Side chains at an antibody interface with Ras-GEF domain-containing family member 1B

The surface covered by this binder was a mostly helical patch on the N-terminal Ras-GEF domain of human Ras-GEF domain-containing family member 1B. Leucines and a phenylalanine formed its hydrophobic centre, with charged and polar residues around them. The binder was an antibody Fv, made of a heavy and a light variable domain. All structures and outcomes here were computed, and none was tested by experiment.

Target sequence: HDNNLLSGSLEALIQHLVPNVDYYPDRTYIFTFLLSSRLFMHPYELMAKVCHLCVEHQRLSDPDSDKNQMRKIAPKILQLLTEWTETFPYDFRDERMMRNLKDLAHRIASGEEQTYRKNVQQMMQCLIRKL

Starting binder: VH: EVQLVQSGAEVKKPGASVKVSCKASGYTFTDYPIHWVRQAPGQGLEWIGGIDPGVGKTIYRRKFQGRVTMTADTSTSTVYMELSSLRSEDTAVYYCARNESPRFDYWGQGTLVTVSS VL: DVQVTQSPSSLSASVGDRVTITCRSSQSLLDDEGINKLSWYLHKPGKAPQLLIYEASNRASGVPDRFSGSGSGTDFTLTISSLQPEDFATYYCMQVVTLQITFGQGTKVEIK

Folding the sequences together gives this model.
Amino acid sequence: HDNNLLSGSLEALIQHLVPNVDYYPDRTYIFTFLLSSRLFMHPYELMAKVCHLCVEHQRLSDPDSDKNQMRKIAPKILQLLTEWTETFPYDFRDERMMRNLKDLAHRIASGEEQTYRKNVQQMMQCLIRKL
Amino acid sequence: EVQLVQSGAEVKKPGASVKVSCKASGYTFTDYPIHWVRQAPGQGLEWIGGIDPGVGKTIYRRKFQGRVTMTADTSTSTVYMELSSLRSEDTAVYYCARNESPRFDYWGQGTLVTVSS
Amino acid sequence: DVQVTQSPSSLSASVGDRVTITCRSSQSLLDDEGINKLSWYLHKPGKAPQLLIYEASNRASGVPDRFSGSGSGTDFTLTISSLQPEDFATYYCMQVVTLQITFGQGTKVEIK
């Protein structure tokens, strides 16, 4: 069953949640891990770890090396955040969760085109309506 | 104060099922997962699985998958663990414990389950 | 599966002695933040287990100062600086590096 789909260390499973240039996690995996991980860590701890890894991936996408890779990563990070906020909106009643979300979303938006900033705002508005 | 109060001792025959309850008080029930741990005579502590009562998600130790079911009743702040197809080696004291990410900070008093012919 | 192995399996000591128990893991218990996902528990017959130490070195609320935890990665130590009569018990380490929690086999501390 779903419990048998998650093997390996928690750290490896968290890394598998985070997108990169050539990777986006399966939606079933995202749902299953977000749901299962809360038995072992608070959602804000998971969000903090995800935020850290997303920042690492964005820094490794050196501005001098390849702006096209940056364009590929930012929409995927936004997609992951959107799926989290749509599936578990009440996680974000925790102020620490909301702060981490805002910090990461604004980091994505500040380095990207107007379209990404608009999409971040839409995600936030949708989340706030659900709270 | 945080308390976990478990149901009383059980005596069962092999092949039967047992359902142990764990009533929580002194905190917001849906904010913390509850895990179950057992100790068979002469053995150490053994993790069985856990449940997040807020969303109803369960995870079981692989060796118990298919024989254990955990449920939560938010109206009574009670978690249940049901173990089926009992064997003599399931004789143990069963504990519930609250998980404070990721440590078991409060434990129930234990429930002795004896499985004998 | 991650195995955690305690040493010794049992020991005898006198009131006032310093007692050291070790826990060795088959894998590193460090997360990406440098936090060791290891806790220590005390268990007496007929009583519920009691949390002593979490994250390898942090004393849980209400636990006397004579209990301390140290170590990192794969090797961990629980120390009781001056053994008291109420400290005879079995001690367990526990890891949460995977979604399958495991305990050490236990160390029984007996008072001479």
């Amino acid at each position: 069953h779903d419990n048998n789909l998650l093997s390996g260390s928690l750290e490896a499973l968290i890394q598998h949640l985070v997108p990169n240039v050539d990777y986006y996690p399966d939606r079933t995996y995202i749902f299953t891990f977000l749901l299962s991980s809360r038995l072992f860590m608070h959602p804000y701890e998971l969000m903090a770890k995800v935020c850290h890894l997303c920042v690492e991936h964005q820094r490794l996408s050196d501005p001098d090396s390849d702006k096209n890779q940056m364009r590929k990563i930012a929409p995927k990070i936004l997609q992951l955040l959107t799926e989290w906020t749509e599936t578990f909106p009440y996680d974000f009643r925790d102020e620490r969760m909301m702060r981490n979300l805002k910090d990461l979303a604004h980091r994505i938006a500040s380095g990207e085109e107007q379209t990404y900033r608009k999409n971040v705002q839409q995600m936030m508005q949708c989340l706030i309506r659900k709270l | 104060e945080v308390q976990l109060v478990q149901s009383g001792a059980e005596v069962k025959k092999p092949g039967a099922s047992v359902k142990v309850s764990c009533k929580a008080s002194g905190y917001t029930f849906t904010d913390y997962p509850i895990h179950w741990v057992r100790q068979a005579p002469g053995q150490g502590l053994e993790w069985i699985g856990g449940i997040d009562p807020g969303v109803g998600k369960t995870i079981y130790r692989r060796k118990f998958q298919g024989r254990v079911t955990m449920t939560a009743d938010t109206s009574t702040s009670t978690v249940y663990m049901e173990l089926s197809s009992l064997r003599s080696e399931d004789t143990a004291v069963y504990y519930c414990a609250r998980n404070e990410s990721p440590r078991f900070d409060y434990w129930g008093q234990g429930t002795l389950v004896t499985v004998s012919s | 599966d991650v195995q955690v192995t305690q040493s010794p399996s049992s020991l005898s000591a006198s009131v006032g002695d310093r007692v050291t128990i070790t826990c060795r893991s088959s894998q590193s218990l460090l997360d990406d933040e440098g936090i060791n996902k290891l806790s220590w528990y005390l268990h007496k017959p007929g009583k519920a287990p009691q949390l002593l130490i979490y994250e390898a070195s942090n004393r849980a609320s209400g636990v006397p100062d004579r209990f301390s935890g140290s170590g990192s990665g794969t090797d961990f130590t629980l120390t009781i600086s001056s053994l008291q009569p109420e400290d005879f018990a079995t001690y367990y380490c526990m890891q949460v590096v995977t979604l399958q929690i495991t305990f050490g086999q236990g160390t029984k501390v007996e008072i001479k």

Numbering ran sequentially along each chain and followed no antibody scheme. Residues called heavy or light belonged to the binder, and all others to the target.

At the start, target L39 lay against heavy P33, D52, K57 and I59, and its backbone formed hydrogen bonds with heavy H35 and N99. Target F40 was held between the chains, while light CDR-L1 faced target E11 and K49. Each step mutated the current lead, initially the starting binder, and was judged against it.

In step 1, light T98N was predicted to weaken binding greatly. This CDR-L3 threonine had only grazed target G8, S9 and L10, yet with asparagine the binder could not be placed reliably. Such faint contacts did not explain the loss, and the mutation was dropped.

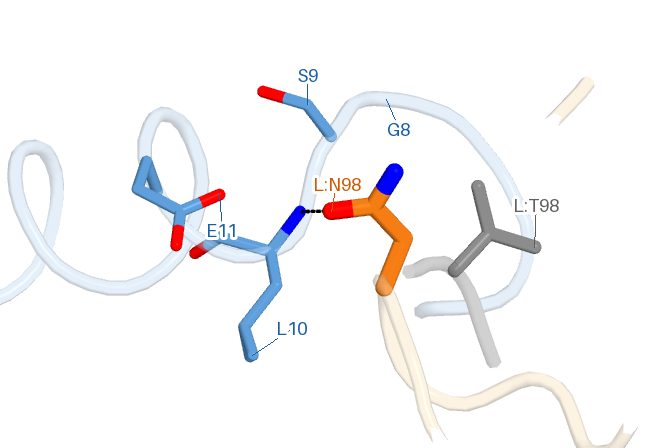
Light T98N beside target G8, S9, L10 and E11, with the old side chain gray, the new one orange and target residues blue. Only one of the repeated predictions is pictured each time, with dashes for its possible hydrogen bonds; the description keeps to bonds found in a majority of the models.

In step 2, the variant with heavy N99W and S101T showed much poorer predicted binding. In CDR-H3, heavy N99 had hydrogen-bonded to the backbone of target L39, while heavy S101 had touched M41 and bonded to E45 and the H42 backbone. No dependable complex emerged. Larger side chains may have crowded this polar network, but the pair could not apportion blame, and neither was kept.

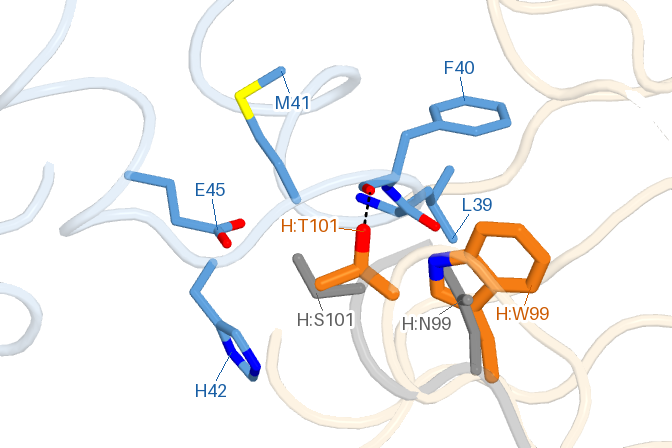
Heavy N99W and S101T near target L39, F40, M41, H42 and E45.

Step 3, heavy T58H, probably impaired binding severely, judging by the prediction. The CDR-H2 threonine had made no consistent contact with the target, and the histidine variant had no trustworthy placement, so contacts offered no explanation. Threonine stayed.

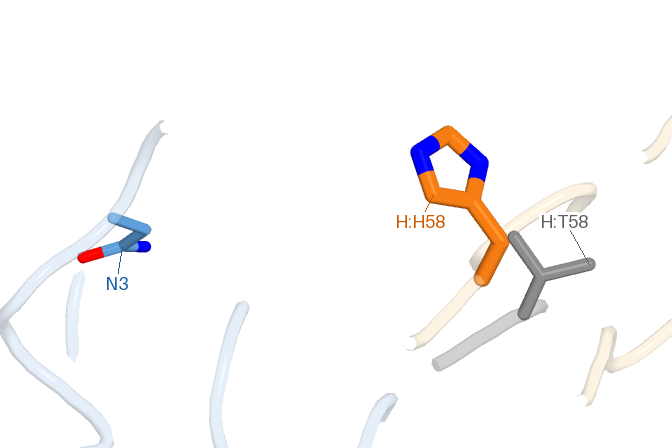
Heavy T58H shown with target N3.

Under heavy D52E and light V97P, in step 4, predicted binding was essentially unaffected. Heavy D52 had rested against target R38 and L39, whereas the longer glutamate met L35 and L39. Light V97 lost its backbone hydrogen bond to target L10 on becoming proline. The binder shifted, gaining contacts with R38 and H42 while losing those of heavy H35 and W47 at the hydrophobic centre. Gains and losses may have cancelled, and the current lead stood.

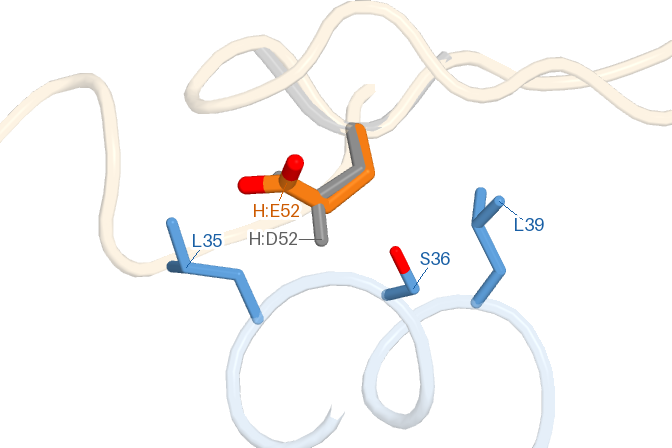
Heavy D52E near target L35, S36 and L39, with the old binder laid onto the new pose.

What heavy N99F did in step 5, basically, was leave predicted binding as it was. Asparagine's hydrogen bond to the target L39 backbone gave way to a ring lying against L39 and F40. New contacts appeared at the target's N-terminus, but heavy H35 left F40 and heavy S101 lost its bond to H42. This looked like an even trade, and it was not carried forward.

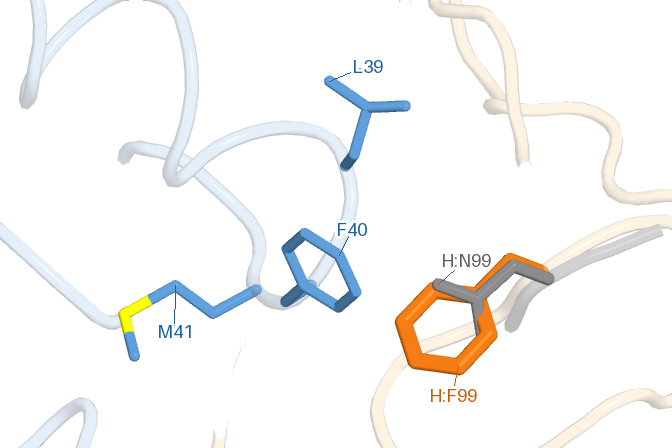
Heavy N99F beside target L39, F40 and M41.

In step 6, heavy N99T with light L99I weakened predicted binding. Heavy N99 had reached the target backbone, and light L99 had nestled among target L6, L10, L13 and F40. Both replacements branch close to the backbone and may have fitted less well, but without a reliable complex or separate variants the cause remained open. Both were discarded.

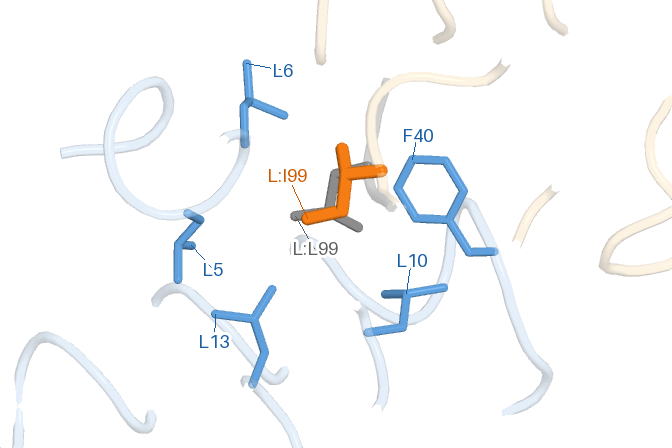
Light L99I among target L5, L6, L10, L13 and F40.

The light D31E variant of step 7 showed far poorer computed binding. The aspartate had formed a salt bridge with target K49 while sitting against the similarly charged E11. Glutamate kept the charge but added length, which may have upset that balance, although its position was too uncertain to tell. Aspartate was retained.

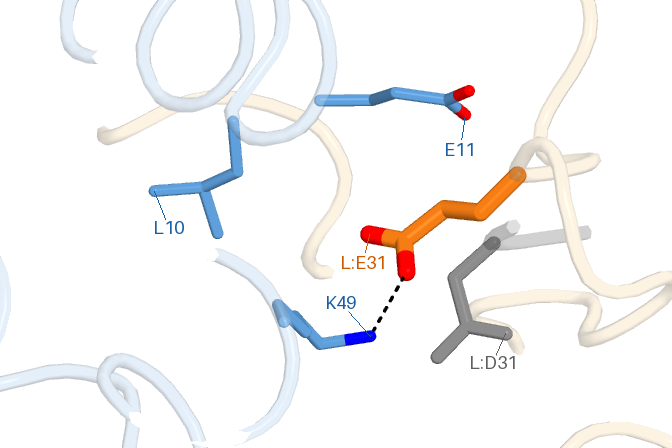
Light D31E near target L10, E11 and K49.

Step 8, light V97L, was expected to impair binding severely. The valine's backbone had hydrogen-bonded to the backbone of target L10. Leucine could in principle do the same, yet the variant found no convincing placement and was set aside. An effect on loop shape was possible, but the contacts did not establish one.

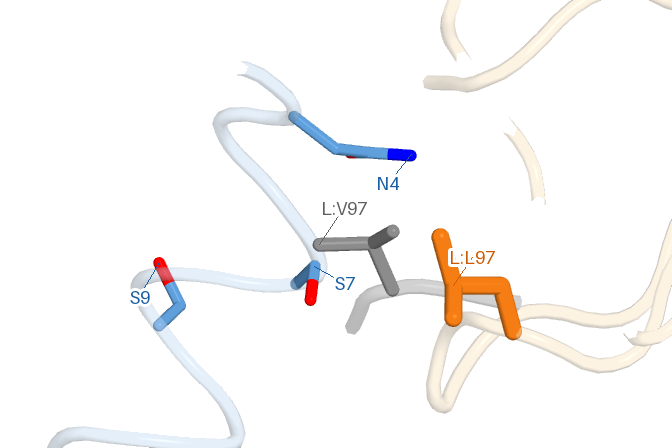
Light V97L shown with target N4, S7 and S9.

Under heavy K57A and light E33S, in step 9, predicted binding was far better. Heavy K57 had stretched across target L35, S36 and L39, whereas alanine touched only L35. Light E33 had scarcely reached target K49, whereas serine hydrogen-bonded to it. Elsewhere, heavy V55 met target F88, heavy H35 left F40 and heavy S101 lost its bond to E45. Removing a charge from beside the leucines may have helped, as may the short polar contact with K49, but neither mutation was tried alone. Both entered the current lead.

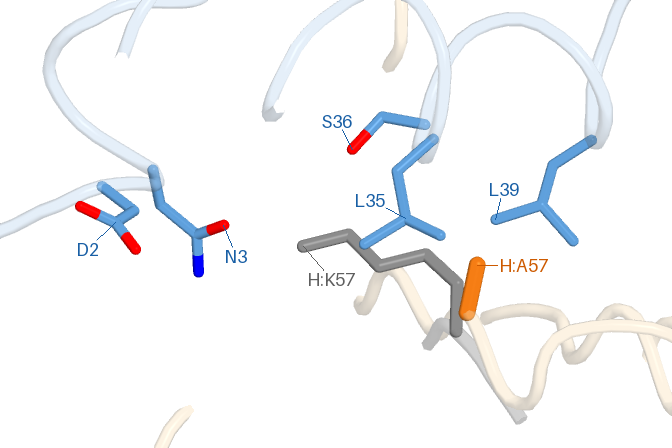
Heavy K57A near target D2, N3, L35, S36 and L39.

What light V96Y and L99P did in step 10 was reduce predicted binding sharply. Both original residues had pressed against target F40, and the leucine also against L6, L10 and L13. A bulky tyrosine and a backbone-constraining proline plausibly spoiled the fit of CDR-L3. No credible complex remained to separate their effects, and the pair was dropped.

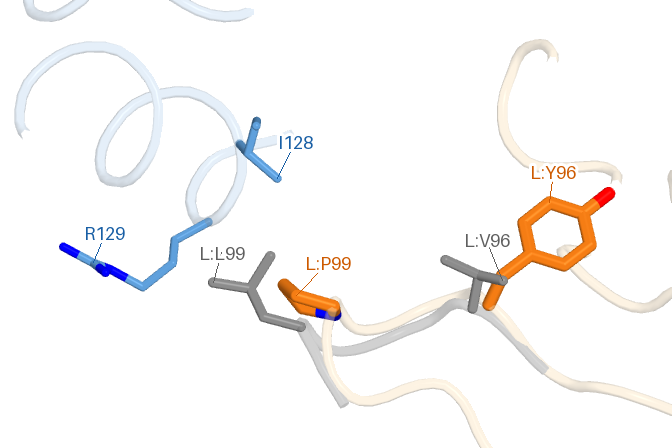
Light V96Y and L99P with target I128 and R129, the old binder laid onto the new pose.

In step 11, light L99D weakened modelled binding. Aspartate still touched target F40 but gave up leucine's contacts with L6, L10 and L13. A short, charged side chain presumably suited this hydrophobic cluster poorly, and new heavy-chain contacts with target D2 and N4 apparently did not compensate. Leucine stayed.

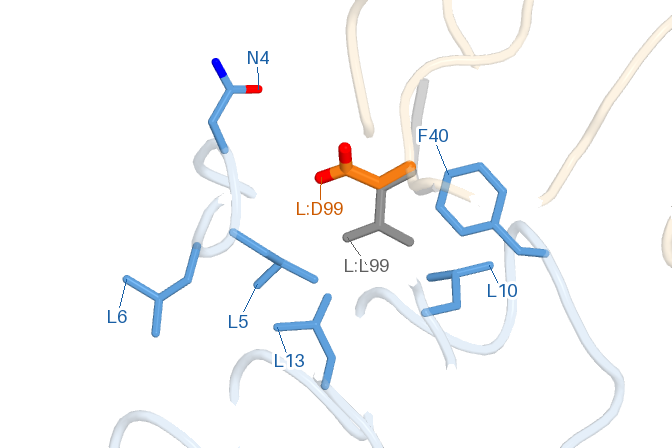
Light L99D among target L6, L10, L13 and F40.

The heavy P102G variant of step 12 showed better predicted binding. Proline had merely brushed target F40, whereas glycine made a backbone-to-backbone hydrogen bond with it. Glycine has the amide hydrogen that proline lacks and also allows more backbone conformations, so either property could have helped CDR-H3 settle. Heavy Y32 and E100 also engaged target H42, although heavy W47 left F40 and heavy S101 left M41. This variant became the current lead.

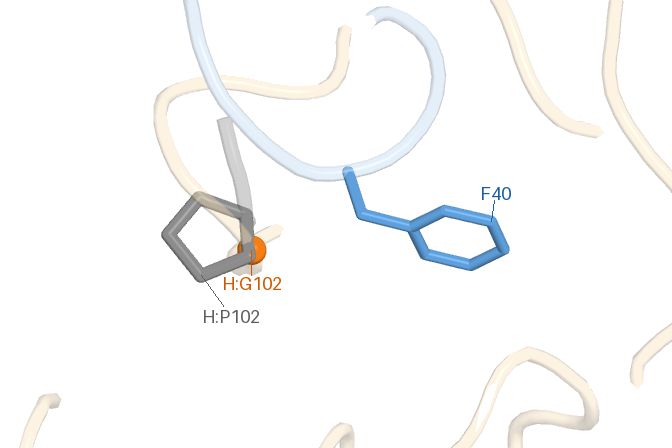
Heavy P102G beside target F40.

Step 13, light D32S, probably improved binding slightly, according to the prediction. Aspartate had hydrogen-bonded to target Q15 but held its negative charge against E11. Serine gave up the Q15 bond, preserved a bond from its own backbone to E11 and added one from its hydroxyl. Relief of repulsion was a reasonable explanation for the small gain, and the mutation joined the current lead.

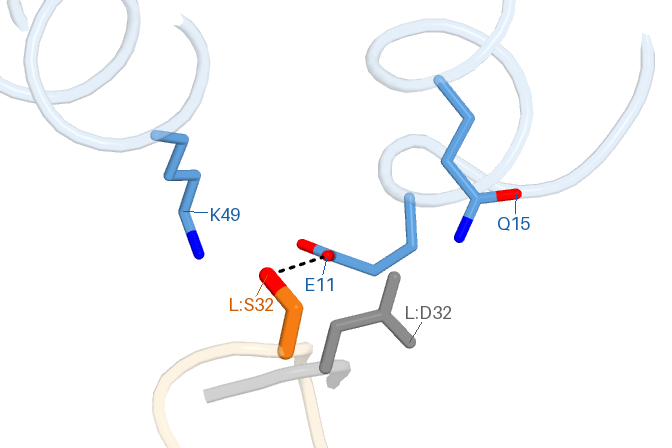
Light D32S near target E11, Q15 and K49.

Under heavy S101Q, in step 14, computed binding was worse. In the current lead, serine was again hydrogen-bonded to target E45, whereas glutamine only skimmed F40, H42, E45 and R96. The contacts of heavy Y32 and E100 with H42 also disappeared. The site seemed to suit a short polar side chain, and serine was kept.

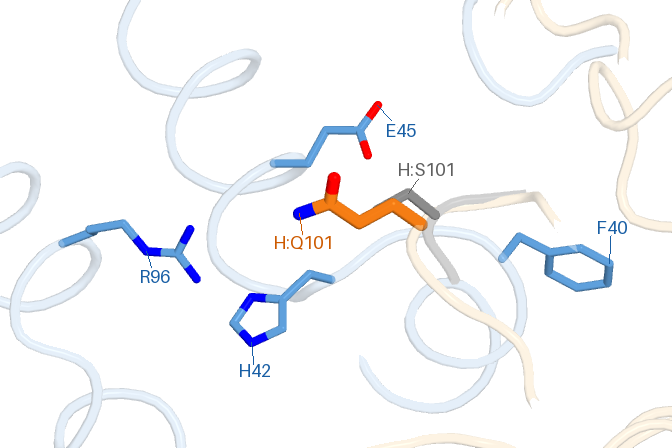
Heavy S101Q shown with target F40, H42, E45 and R96.

What light T98V did in step 15, basically, was reduce predicted binding. Valine sat more firmly against target G8 and S9 than threonine had, but neighbouring light V97 lost its backbone bond to L10, and heavy T58 lost one to N3. Valine preserved threonine's shape and asparagine had preserved its polarity, so the two losses suggested that this position needed both properties. The current lead was unchanged.

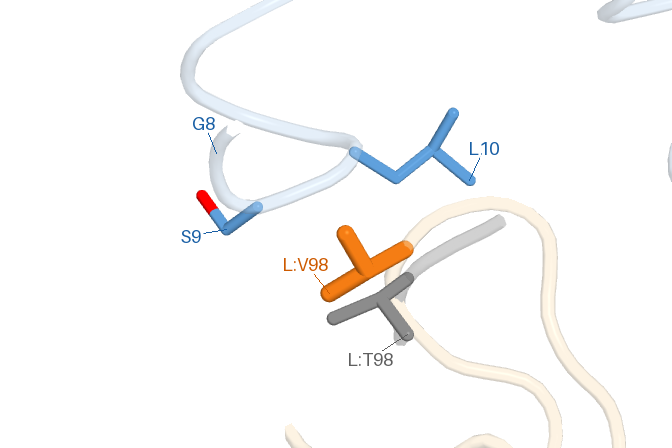
Light T98V beside target G8, S9 and L10.

In step 16, heavy N99W alone was predicted to weaken binding. Asparagine by then made only glancing contact with target L39 and F40. Tryptophan lay against F40 and hydrogen-bonded to its backbone, but heavy Y32, V55 and T58 lost contacts with H42, L35 and N3, respectively. Since phenylalanine had been tolerated in the starting binder, the larger ring may have gained its local fit at the expense of the wider interface. It was not kept.

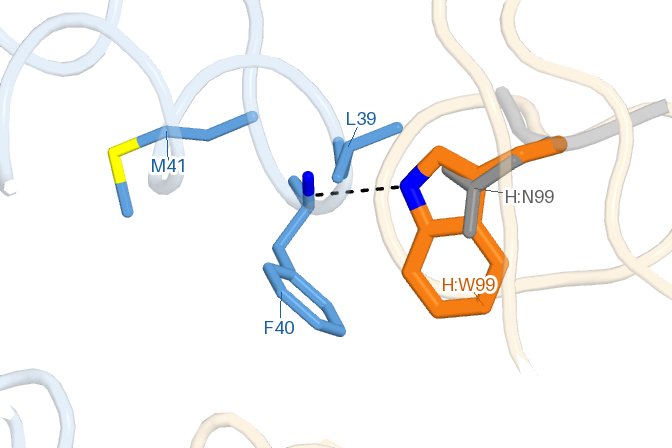
Heavy N99W near target L39, F40 and M41.

The best design overall came from step 13 and carried heavy K57A and P102G with light D32S and E33S. It was predicted to bind far better than the start, and its interface was modelled with confidence.

Final binder: VH: EVQLVQSGAEVKKPGASVKVSCKASGYTFTDYPIHWVRQAPGQGLEWIGGIDPGVGATIYRRKFQGRVTMTADTSTSTVYMELSSLRSEDTAVYYCARNESGRFDYWGQGTLVTVSS VL: DVQVTQSPSSLSASVGDRVTITCRSSQSLLDSSGINKLSWYLHKPGKAPQLLIYEASNRASGVPDRFSGSGSGTDFTLTISSLQPEDFATYYCMQVVTLQITFGQGTKVEIK

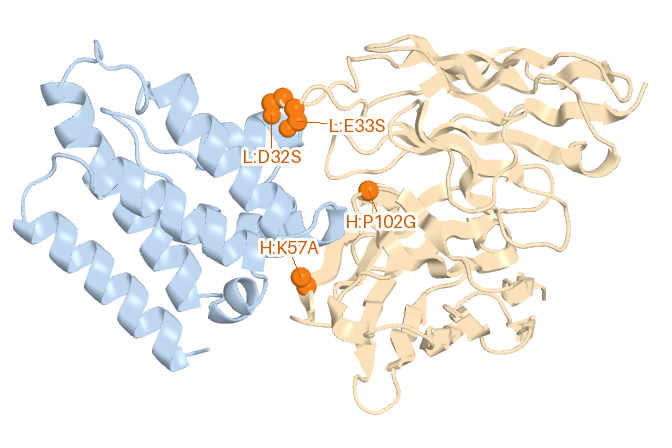
The whole final complex, with the target pale blue, the binder pale orange and side chains that differ from the start as orange spheres.

The predictions favored a binder that covered target L39 and F40 with hydrophobic side chains of moderate size, namely heavy P33 and I59 and light V96, L99 and I101. Leucine at light 99 also reached target L6, L10 and L13. Hydrogen bonds to the target backbone came from heavy H35, light V97 and heavy 102, where glycine was preferred to proline. Around that centre, the predictions favored short polar residues: serine at heavy 101 for E45, serine at light 32 for E11 and aspartate at light 31 for K49. Alanine at heavy 57 and serine at light 33 were supported only as a pair.

The changes to avoid, on the same computed evidence, were a negative charge at light 99 or, less strongly, light 32, longer side chains at light 31, light 97 and heavy 101, and tryptophan at heavy 99. The predictions also favored keeping threonine at heavy 58 and light 98, which mattered more than their sparse contacts suggested.